Design review of a nanobody against a Streptomyces virginiamycin B lyase family protein

The starting design is a 117-residue nanobody (VHH) that sits on a patch of loops and adjoining strands of its target, a virginiamycin B lyase family protein from Streptomyces. All structures and binding outcomes described here are computed predictions, not measurements. Residues are numbered sequentially along each chain, without an antibody numbering scheme.

Target sequence: MTSGTPGLPAPGLPAPDLLAPGLDGTAPYGITAGPDGALWWVEIAAGRVGRITTGGEISGFPLPDPAARPHVIAADPTGDGCWFTEWGAGSIGHVAPDGTFRHARLPAPGAEPHGLAVTADGTVWAALESGRPARLRPA

Starting design: QVQLQESGGGLVQPGGSLRLSCAASGSISSFDVMGWYRQAPGKQRELVAAIYRGGGTNYADSVKGRFTISRDNAKNTVYLQMNSLKPEDTAVYYCTAFSARRLKDYWGQGTQVTVSS

Here is the predicted structure of the unmutated complex.
Amino acid sequence: MTSGTPGLPAPGLPAPDLLAPGLDGTAPYGITAGPDGALWWVEIAAGRVGRITTGGEISGFPLPDPAARPHVIAADPTGDGCWFTEWGAGSIGHVAPDGTFRHARLPAPGAEPHGLAVTADGTVWAALESGRPARLRPA
Amino acid sequence: QVQLQESGGGLVQPGGSLRLSCAASGSISSFDVMGWYRQAPGKQRELVAAIYRGGGTNYADSVKGRFTISRDNAKNTVYLQMNSLKPEDTAVYYCTAFSARRLKDYWGQGTQVTVSS
Repeated sequence: MTSGTPGLPAPGLPAPDLLAPGLDGTAPYGITAGPDGALWWVEIAAGRVGRITTGGEISGFPLPDPAARPHVIAADPTGDGCWFTEWGAGSIGHVAPDGTFRHARLPAPGAEPHGLAVTADGTVWAALESGRPARLRPA
Repeated sequence: QVQLQESGGGLVQPGGSLRLSCAASGSISSFDVMGWYRQAPGKQRELVAAIYRGGGTNYADSVKGRFTISRDNAKNTVYLQMNSLKPEDTAVYYCTAFSARRLKDYWGQGTQVTVSS
């Protein structure tokens, strides 16, 4: 706790805090609240999926492909875990709360997925840099 | 455009050492990660070592304790010190770099390392 008052917040929004030490050089990108109550993010440079609890406990799960370049992550509203795009690998990934990964390669070369959303029925949609949307219906 | 140039490959006996160098045509401090991949004939390429902007490193299990990655920002060069070389280390070694801001991977041309028994 600081001993002083930081600059007064602008009307309507409080000042943000910086939390948790050192993800230096990992290049964290997308972040989401997961269905397990923790926050999950992807590390585009390190090729990892990170997790932080609300109490500040951090863990990391290396992807099998360290050059997968994970970019956007979203919670799975129908189950456990989170879905994420892998821009470099050209795939959609899933991570379970225990860190277990599944991957689905996109059927087009050079797909380069960026944005991702998961609809209420669990269907995963990804925006591809190649100019087409992609859809994955989990089994 | 950034270009990466490897050097230091060659033929070496088992148990020997080599030092690979990768010179970049621009500042390496702008990359989030630099590293080395290798590919042996008939195999998929694999990560050997990576060094991140913050100084952290990552090594393949097969090279831990034998290989060391380092960089010199003033010389725009990344190094791979390879000790206790084994025949299974024989491969083409590629220098790589990644910029998150540009969302771009860069690759060198590769340098051959041959460890012959």

The binder's CDR3 supplies much of the interface. Its Phe98 lies against target Ile44, Ala45 and Arg69, Ala100 rests on target Tyr29 and makes a backbone hydrogen bond to it, Leu103 meets target His71 and Trp87, and Asp105 forms a salt bridge with target Arg69. Elsewhere on the binder, Val33 in CDR1 touches target Ala45, Tyr52 in CDR2 covers target Gly25 and Ala46, and framework Leu47 leans on target Pro66. Every substitution is made in the binder, and each candidate is built from and compared with the current lead, initially this design.

The first candidate changes Asp32 to His, Phe98 to Tyr, Arg101 to Leu and Leu103 to Val. Predicted binding is greatly reduced, and no reliable pose emerges. Positions 32 and 101 only graze the target in the current lead. Tyrosine adds a hydroxyl near target Ile44 and Ala45, and valine has less reach toward target His71 and Trp87. Either might hurt, but the effects cannot be separated.

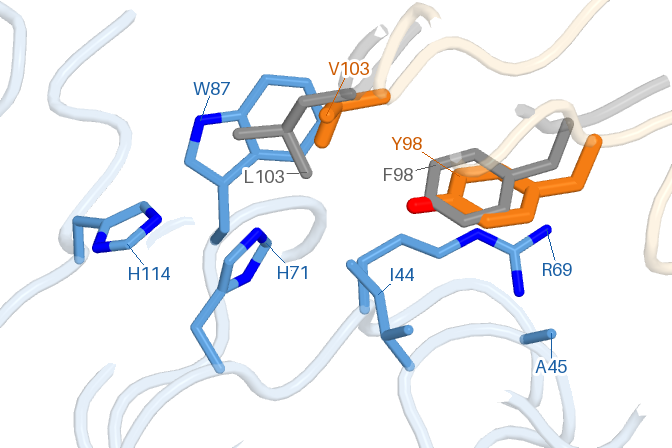
Phe98 to Tyr and Leu103 to Val near target Ile44, Arg69, His71 and Trp87, with old side chains gray, new ones orange and target residues blue. Each close-up shows one of several predicted models, with close polar atoms joined by dashes; some don't hold up in repeat predictions, and the text doesn't count them.

The next candidate changes Tyr52 to Leu, Phe98 to Met, Leu103 to Phe and Asp105 to Glu. The combination is computed to be favorable and becomes the current lead. Phe103 keeps target His71 and Trp87 and adds Glu112 and His114, suggesting that a flat ring suits this aromatic patch. Met98 trades target Ala45 for Trp87, Leu52 trades target Ala46 for Ala27, and Glu105 preserves the salt bridge.

The pose also shifts. Binder Tyr37 now meets target Pro66 and Ala67 and hydrogen bonds to target Arg69, while binder Leu47 leaves target Pro66 and binder Ala100 loses its hydrogen bond. No single substitution can take the credit.

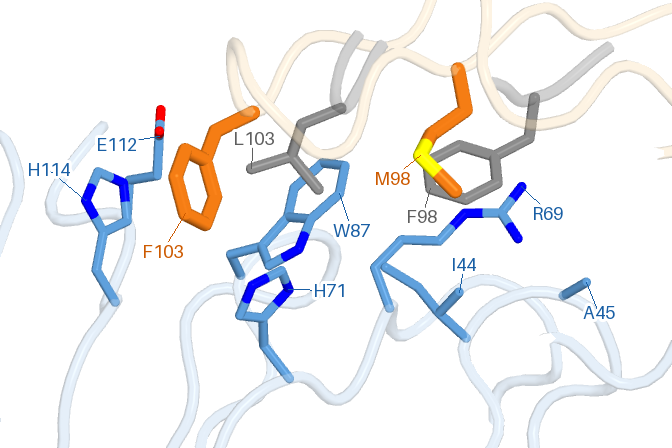
Leu103 to Phe and Phe98 to Met among target Ile44, Arg69, His71, Trp87, Glu112 and His114.

Thr57 to Leu, Asn58 to Ser, Arg102 to Asn and Lys104 to Trp come together next. They are computed to be strongly unfavorable, leaving the binder without a dependable placement. Of the original residues, only Asn58 sits firmly on the target, at Gly25. The others brush target Asp24, Gly25, Glu112 or Trp87, and such light contacts do not explain so large a loss.

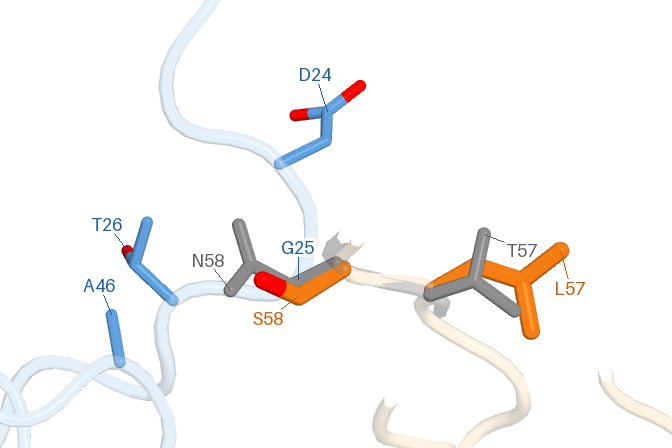
Asn58 to Ser and Thr57 to Leu, overlaid on the current lead's pose beside target Asp24, Gly25, Thr26 and Ala46.

With Met98 to Ile and Ala100 to Pro, predicted binding is improved, and both are carried forward. Ile98 stays on target Arg69 and Trp87 but gives up Ile44, which Pro100 picks up alongside target Tyr29. Binder Glu105 also settles against target Trp87. Proline restricts the backbone and isoleucine is less flexible than methionine, so the pair may help hold CDR3 in its bound shape.

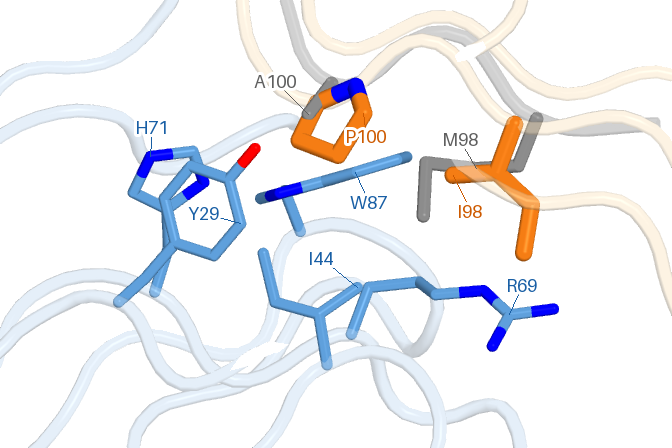
Ala100 to Pro and Met98 to Ile with target Tyr29, Ile44, Arg69 and Trp87.

Gly56 to Tyr is tried alone in CDR2. Predicted binding is sharply reduced, and the pose becomes uncertain. The glycine only skims target Gly25, so little direct contact is at stake. The loop may instead need a backbone conformation that glycine adopts easily, or lack room for a side chain here.

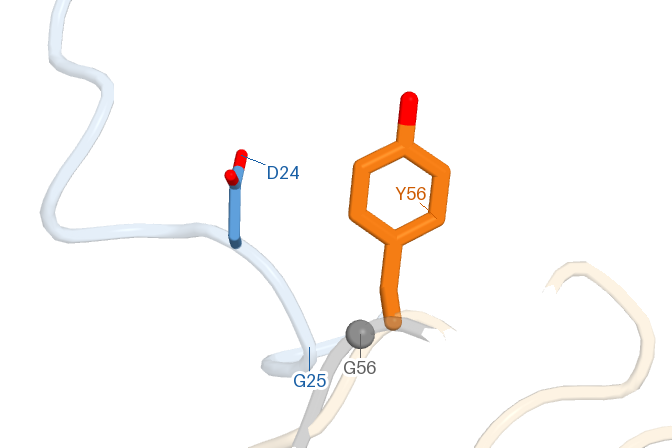
Gly56 to Tyr beside target Asp24 and Gly25.

Another candidate combines Asn58 to Thr, Pro100 to Ile, Phe103 to Val and Lys104 to Val, and is computed to be highly unfavorable. Positions 58, 100 and 104 keep their partners, whereas Val103 retains target Trp87 and His114 but loses His71 and Glu112. The missing ring is a likely contributor, though removing the proline's constraint could matter too.

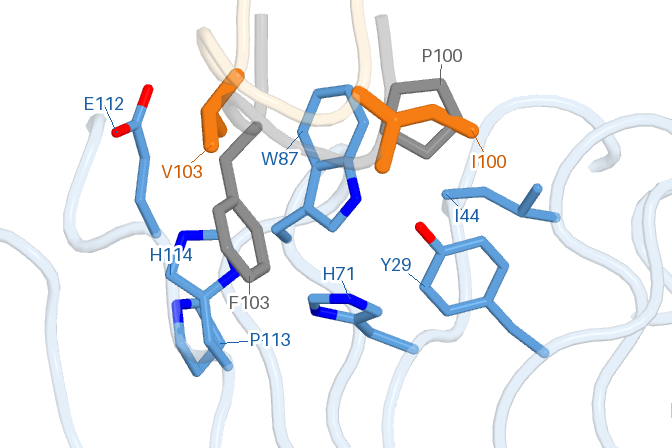
Phe103 to Val and Pro100 to Ile with target Tyr29, Ile44, His71, Trp87, Glu112 and His114.

Changing Leu52 to Phe and Ile98 to Phe reduces predicted binding severely, with no trustworthy pose to inspect. Rings replace aliphatic side chains that fit against target Gly25 and Ala27, and against target Arg69 and Trp87, respectively. Crowding is plausible, but the starting design accommodates aromatics at both positions, so any such limit would belong to the shifted pose or the altered CDR3.

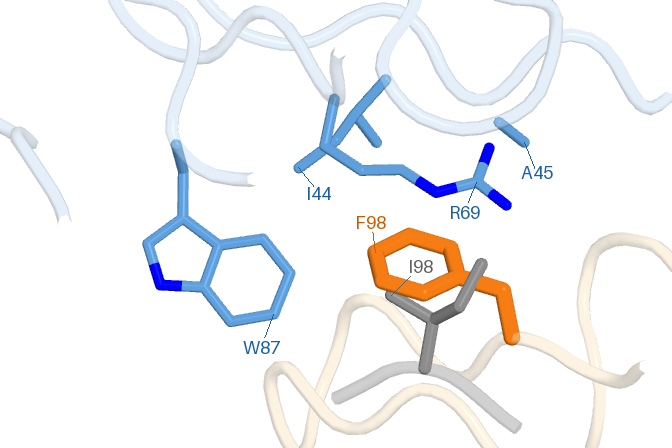
Ile98 to Phe near target Ile44, Ala45, Arg69 and Trp87.

Leu52 to Ile is paired with Phe103 to Gln, and predicted binding is reduced. Ile52 holds target Gly25 but no longer reaches Ala27. Gln103 stays against target Trp87 and His114 and gains a hydrogen bond to the backbone of target Pro113, while losing His71 and Glu112. The new polar contact apparently does not repay the packing lost at the two sites.

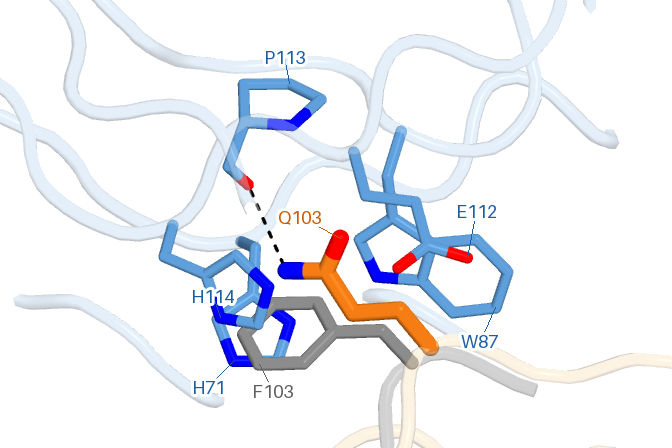
Phe103 to Gln among target His71, Trp87, Glu112, Pro113 and His114.

The following candidate carries Asp32 to Asn, Thr96 to Lys, Phe103 to Met and Glu105 to Asp. It is computed to be very unfavorable and cannot be placed with confidence. Thr96 lies at the edge of target Arg69, so a lysine there could repel it, while the shorter Asp105 might reach that arginine less well in this pose. Methionine also removes the ring at 103. Any of these could contribute.

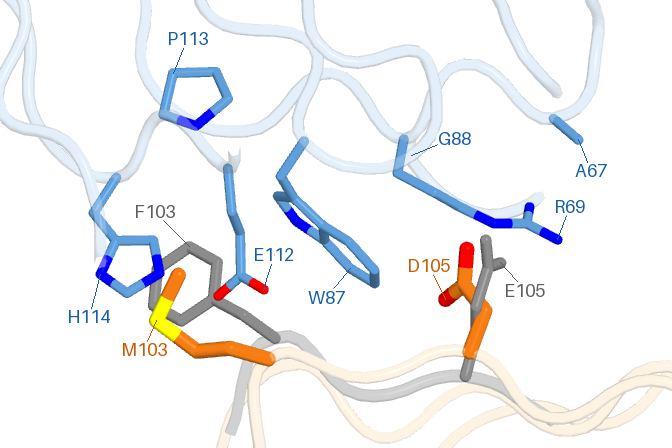
Phe103 to Met and Glu105 to Asp, overlaid on the current lead's pose near target Arg69, Trp87, Glu112 and His114.

Asn58 to Tyr is tried alone in CDR2. Predicted binding is improved, making this the current lead. Where asparagine rests only on target Gly25, tyrosine spreads across Gly25, Thr26 and Ala46. The gain belongs to this substitution, probably because a broad ring can lie over the small side chains and exposed backbone of these target loops.

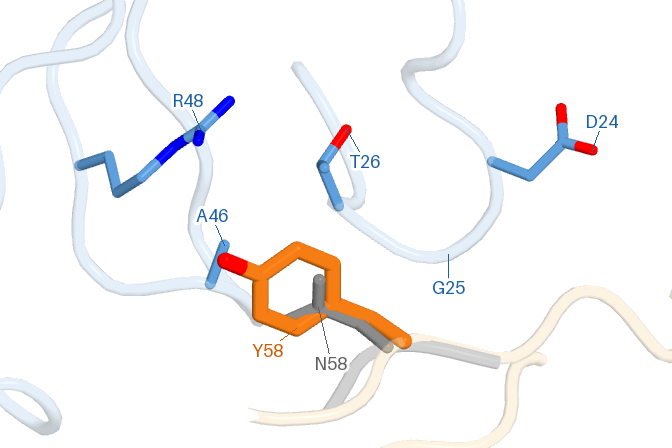
Asn58 to Tyr with target Asp24, Gly25, Thr26, Ala46 and Arg48.

When Val33 to Ile accompanies Glu105 to Trp, predicted binding is greatly reduced and no convincing pose is found. Tryptophan cannot replace the glutamate's salt bridge to target Arg69, and it brings considerable bulk next to target Trp87. Isoleucine also enlarges the side chain facing target Ala45, so the lost charge may not be the whole cause.

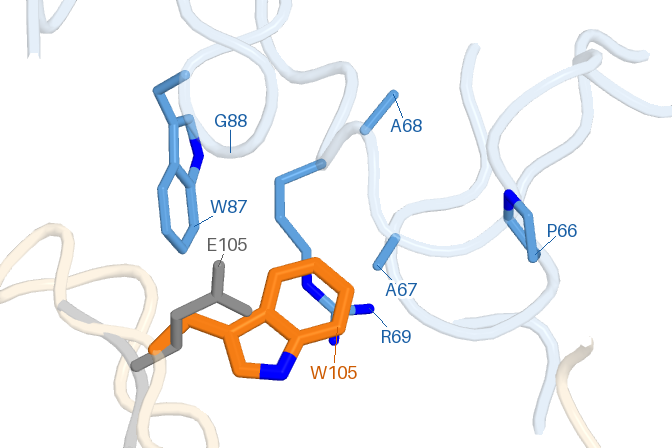
Glu105 to Trp, overlaid on the current lead's pose beside target Pro66, Ala67, Arg69 and Trp87.

Pro100 to Arg with Phe103 to Trp is computed to be strongly unfavorable. Arg100 keeps target Tyr29 but loses Ile44. Trp103 retains target His71, Trp87 and His114 and exchanges Glu112 for Tyr29, and binder Tyr37 gains a hydrogen bond to the backbone of target Pro66. Losing proline's rigidity and nonpolar contact may outweigh these additions, or tryptophan may be too large.

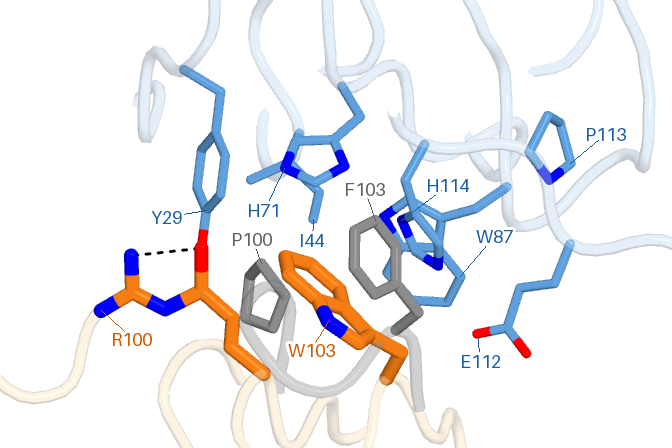
Phe103 to Trp and Pro100 to Arg with target Tyr29, Ile44, His71, Trp87 and His114.

Val33 to Gln, on its own, reduces predicted binding by a wide margin and leaves the pose unresolved. Valine meets the methyl group of target Ala45, a small nonpolar contact that a longer, polar side chain probably cannot reproduce. Together with the earlier isoleucine candidate, this suggests there is little spare room at position 33.

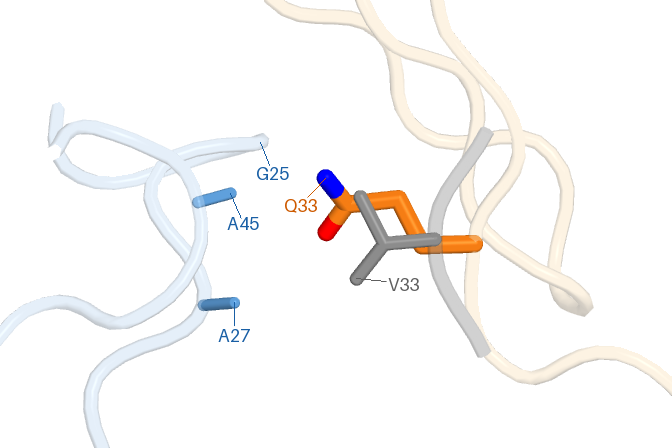
Val33 to Gln near target Gly25, Ala27 and Ala45.

For Gly56 to Ser plus Thr96 to Gly, the computed result is very unfavorable, again without a reliable pose. The original residues make only glancing contact with target Gly25 and Arg69, respectively, so the cause may lie within the binder. Even serine could disturb a turn that needs glycine, and Gly96 could loosen the base of CDR3.

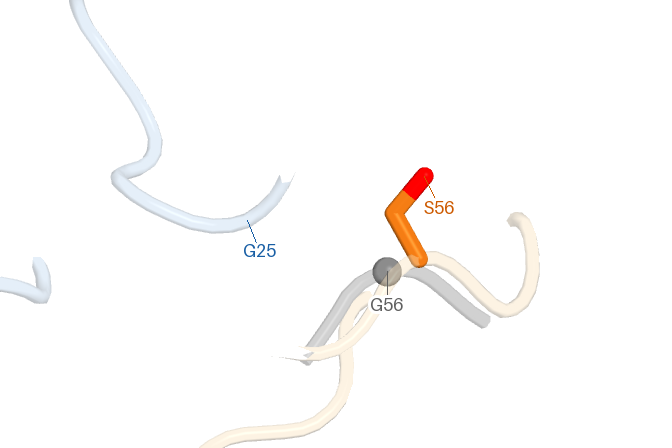
Gly56 to Ser beside target Gly25.

A candidate with Leu52 to Ile and Thr96 to Glu is computed to be unfavorable. Glu96 forms a new salt bridge with target Arg69, but Ile52 loses target Ala27 and binder Tyr37 loses target Ala67. The arginine already pairs with binder Glu105, so another acid may add little. Both Ile52 candidates miss target Ala27, hinting that leucine's shape fits better.

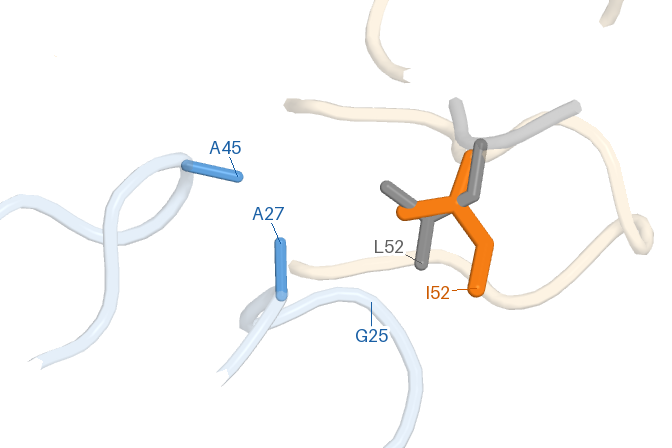
Leu52 to Ile with target Gly25, Ala27 and Ala45.

Arg102 to Leu leaves predicted binding essentially unchanged, and the current lead keeps its arginine. Neither side chain makes a lasting contact with the target, which probably explains why exchanging a charge for a nonpolar group matters so little here.

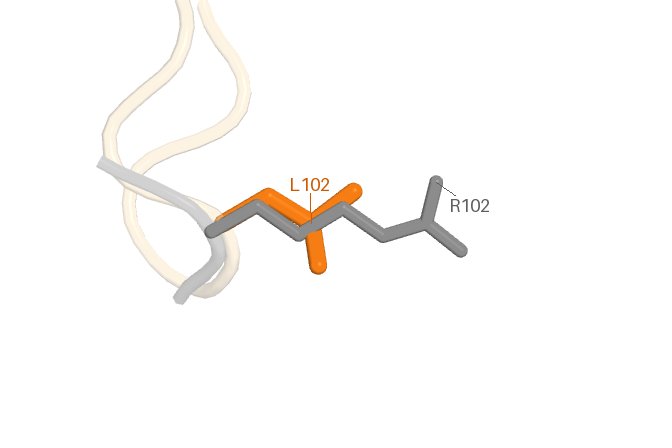
Arg102 to Leu, with no target residue near enough to be drawn.

The best design overall is the candidate that introduces Tyr58, and its predicted binding is greatly improved over the start. Relative to the starting design, it carries Tyr52 to Leu, Asn58 to Tyr, Phe98 to Ile, Ala100 to Pro, Leu103 to Phe and Asp105 to Glu. Its confidently modelled interface also draws on the framework: besides Tyr37, binder Arg45 forms a salt bridge with target Asp65, binder Leu47 meets target Ala46, and binder Trp107 rests on target Ala67.

Final design: QVQLQESGGGLVQPGGSLRLSCAASGSISSFDVMGWYRQAPGKQRELVAAILRGGGTYYADSVKGRFTISRDNAKNTVYLQMNSLKPEDTAVYYCTAISPRRFKEYWGQGTQVTVSS

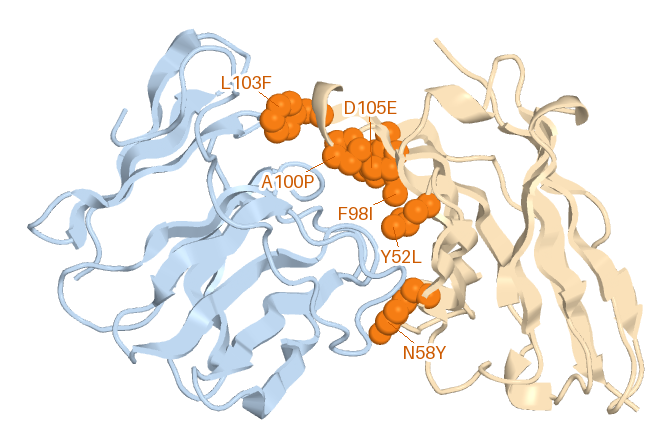
The whole final complex, with the target pale blue, the binder pale orange and side chains that differ from the start as orange spheres.

Against this target, the predictions favor a CDR3 with phenylalanine at 103 against target His71, Trp87, Glu112 and His114, and glutamate at 105 pairing with target Arg69, supported by binder Tyr37. They favor compact nonpolar residues nearby, with Ile98 on target Arg69 and Trp87 and Pro100 on target Tyr29 and Ile44. The target's small loop residues are best covered by binder Tyr58, Leu52 and Val33. The preferences at 33, 56 and 58 have support from single substitutions, whereas the others are inferred from combinations.

The predictions argue against replacing binder Gly56, lengthening Val33, removing the acid at 105, or exchanging Phe103 for an aliphatic, polar or bulkier residue. An added hydrogen bond or salt bridge does not appear to compensate for lost packing. Light contact is also no assurance that a position is free to change, although binder position 102 tolerates leucine.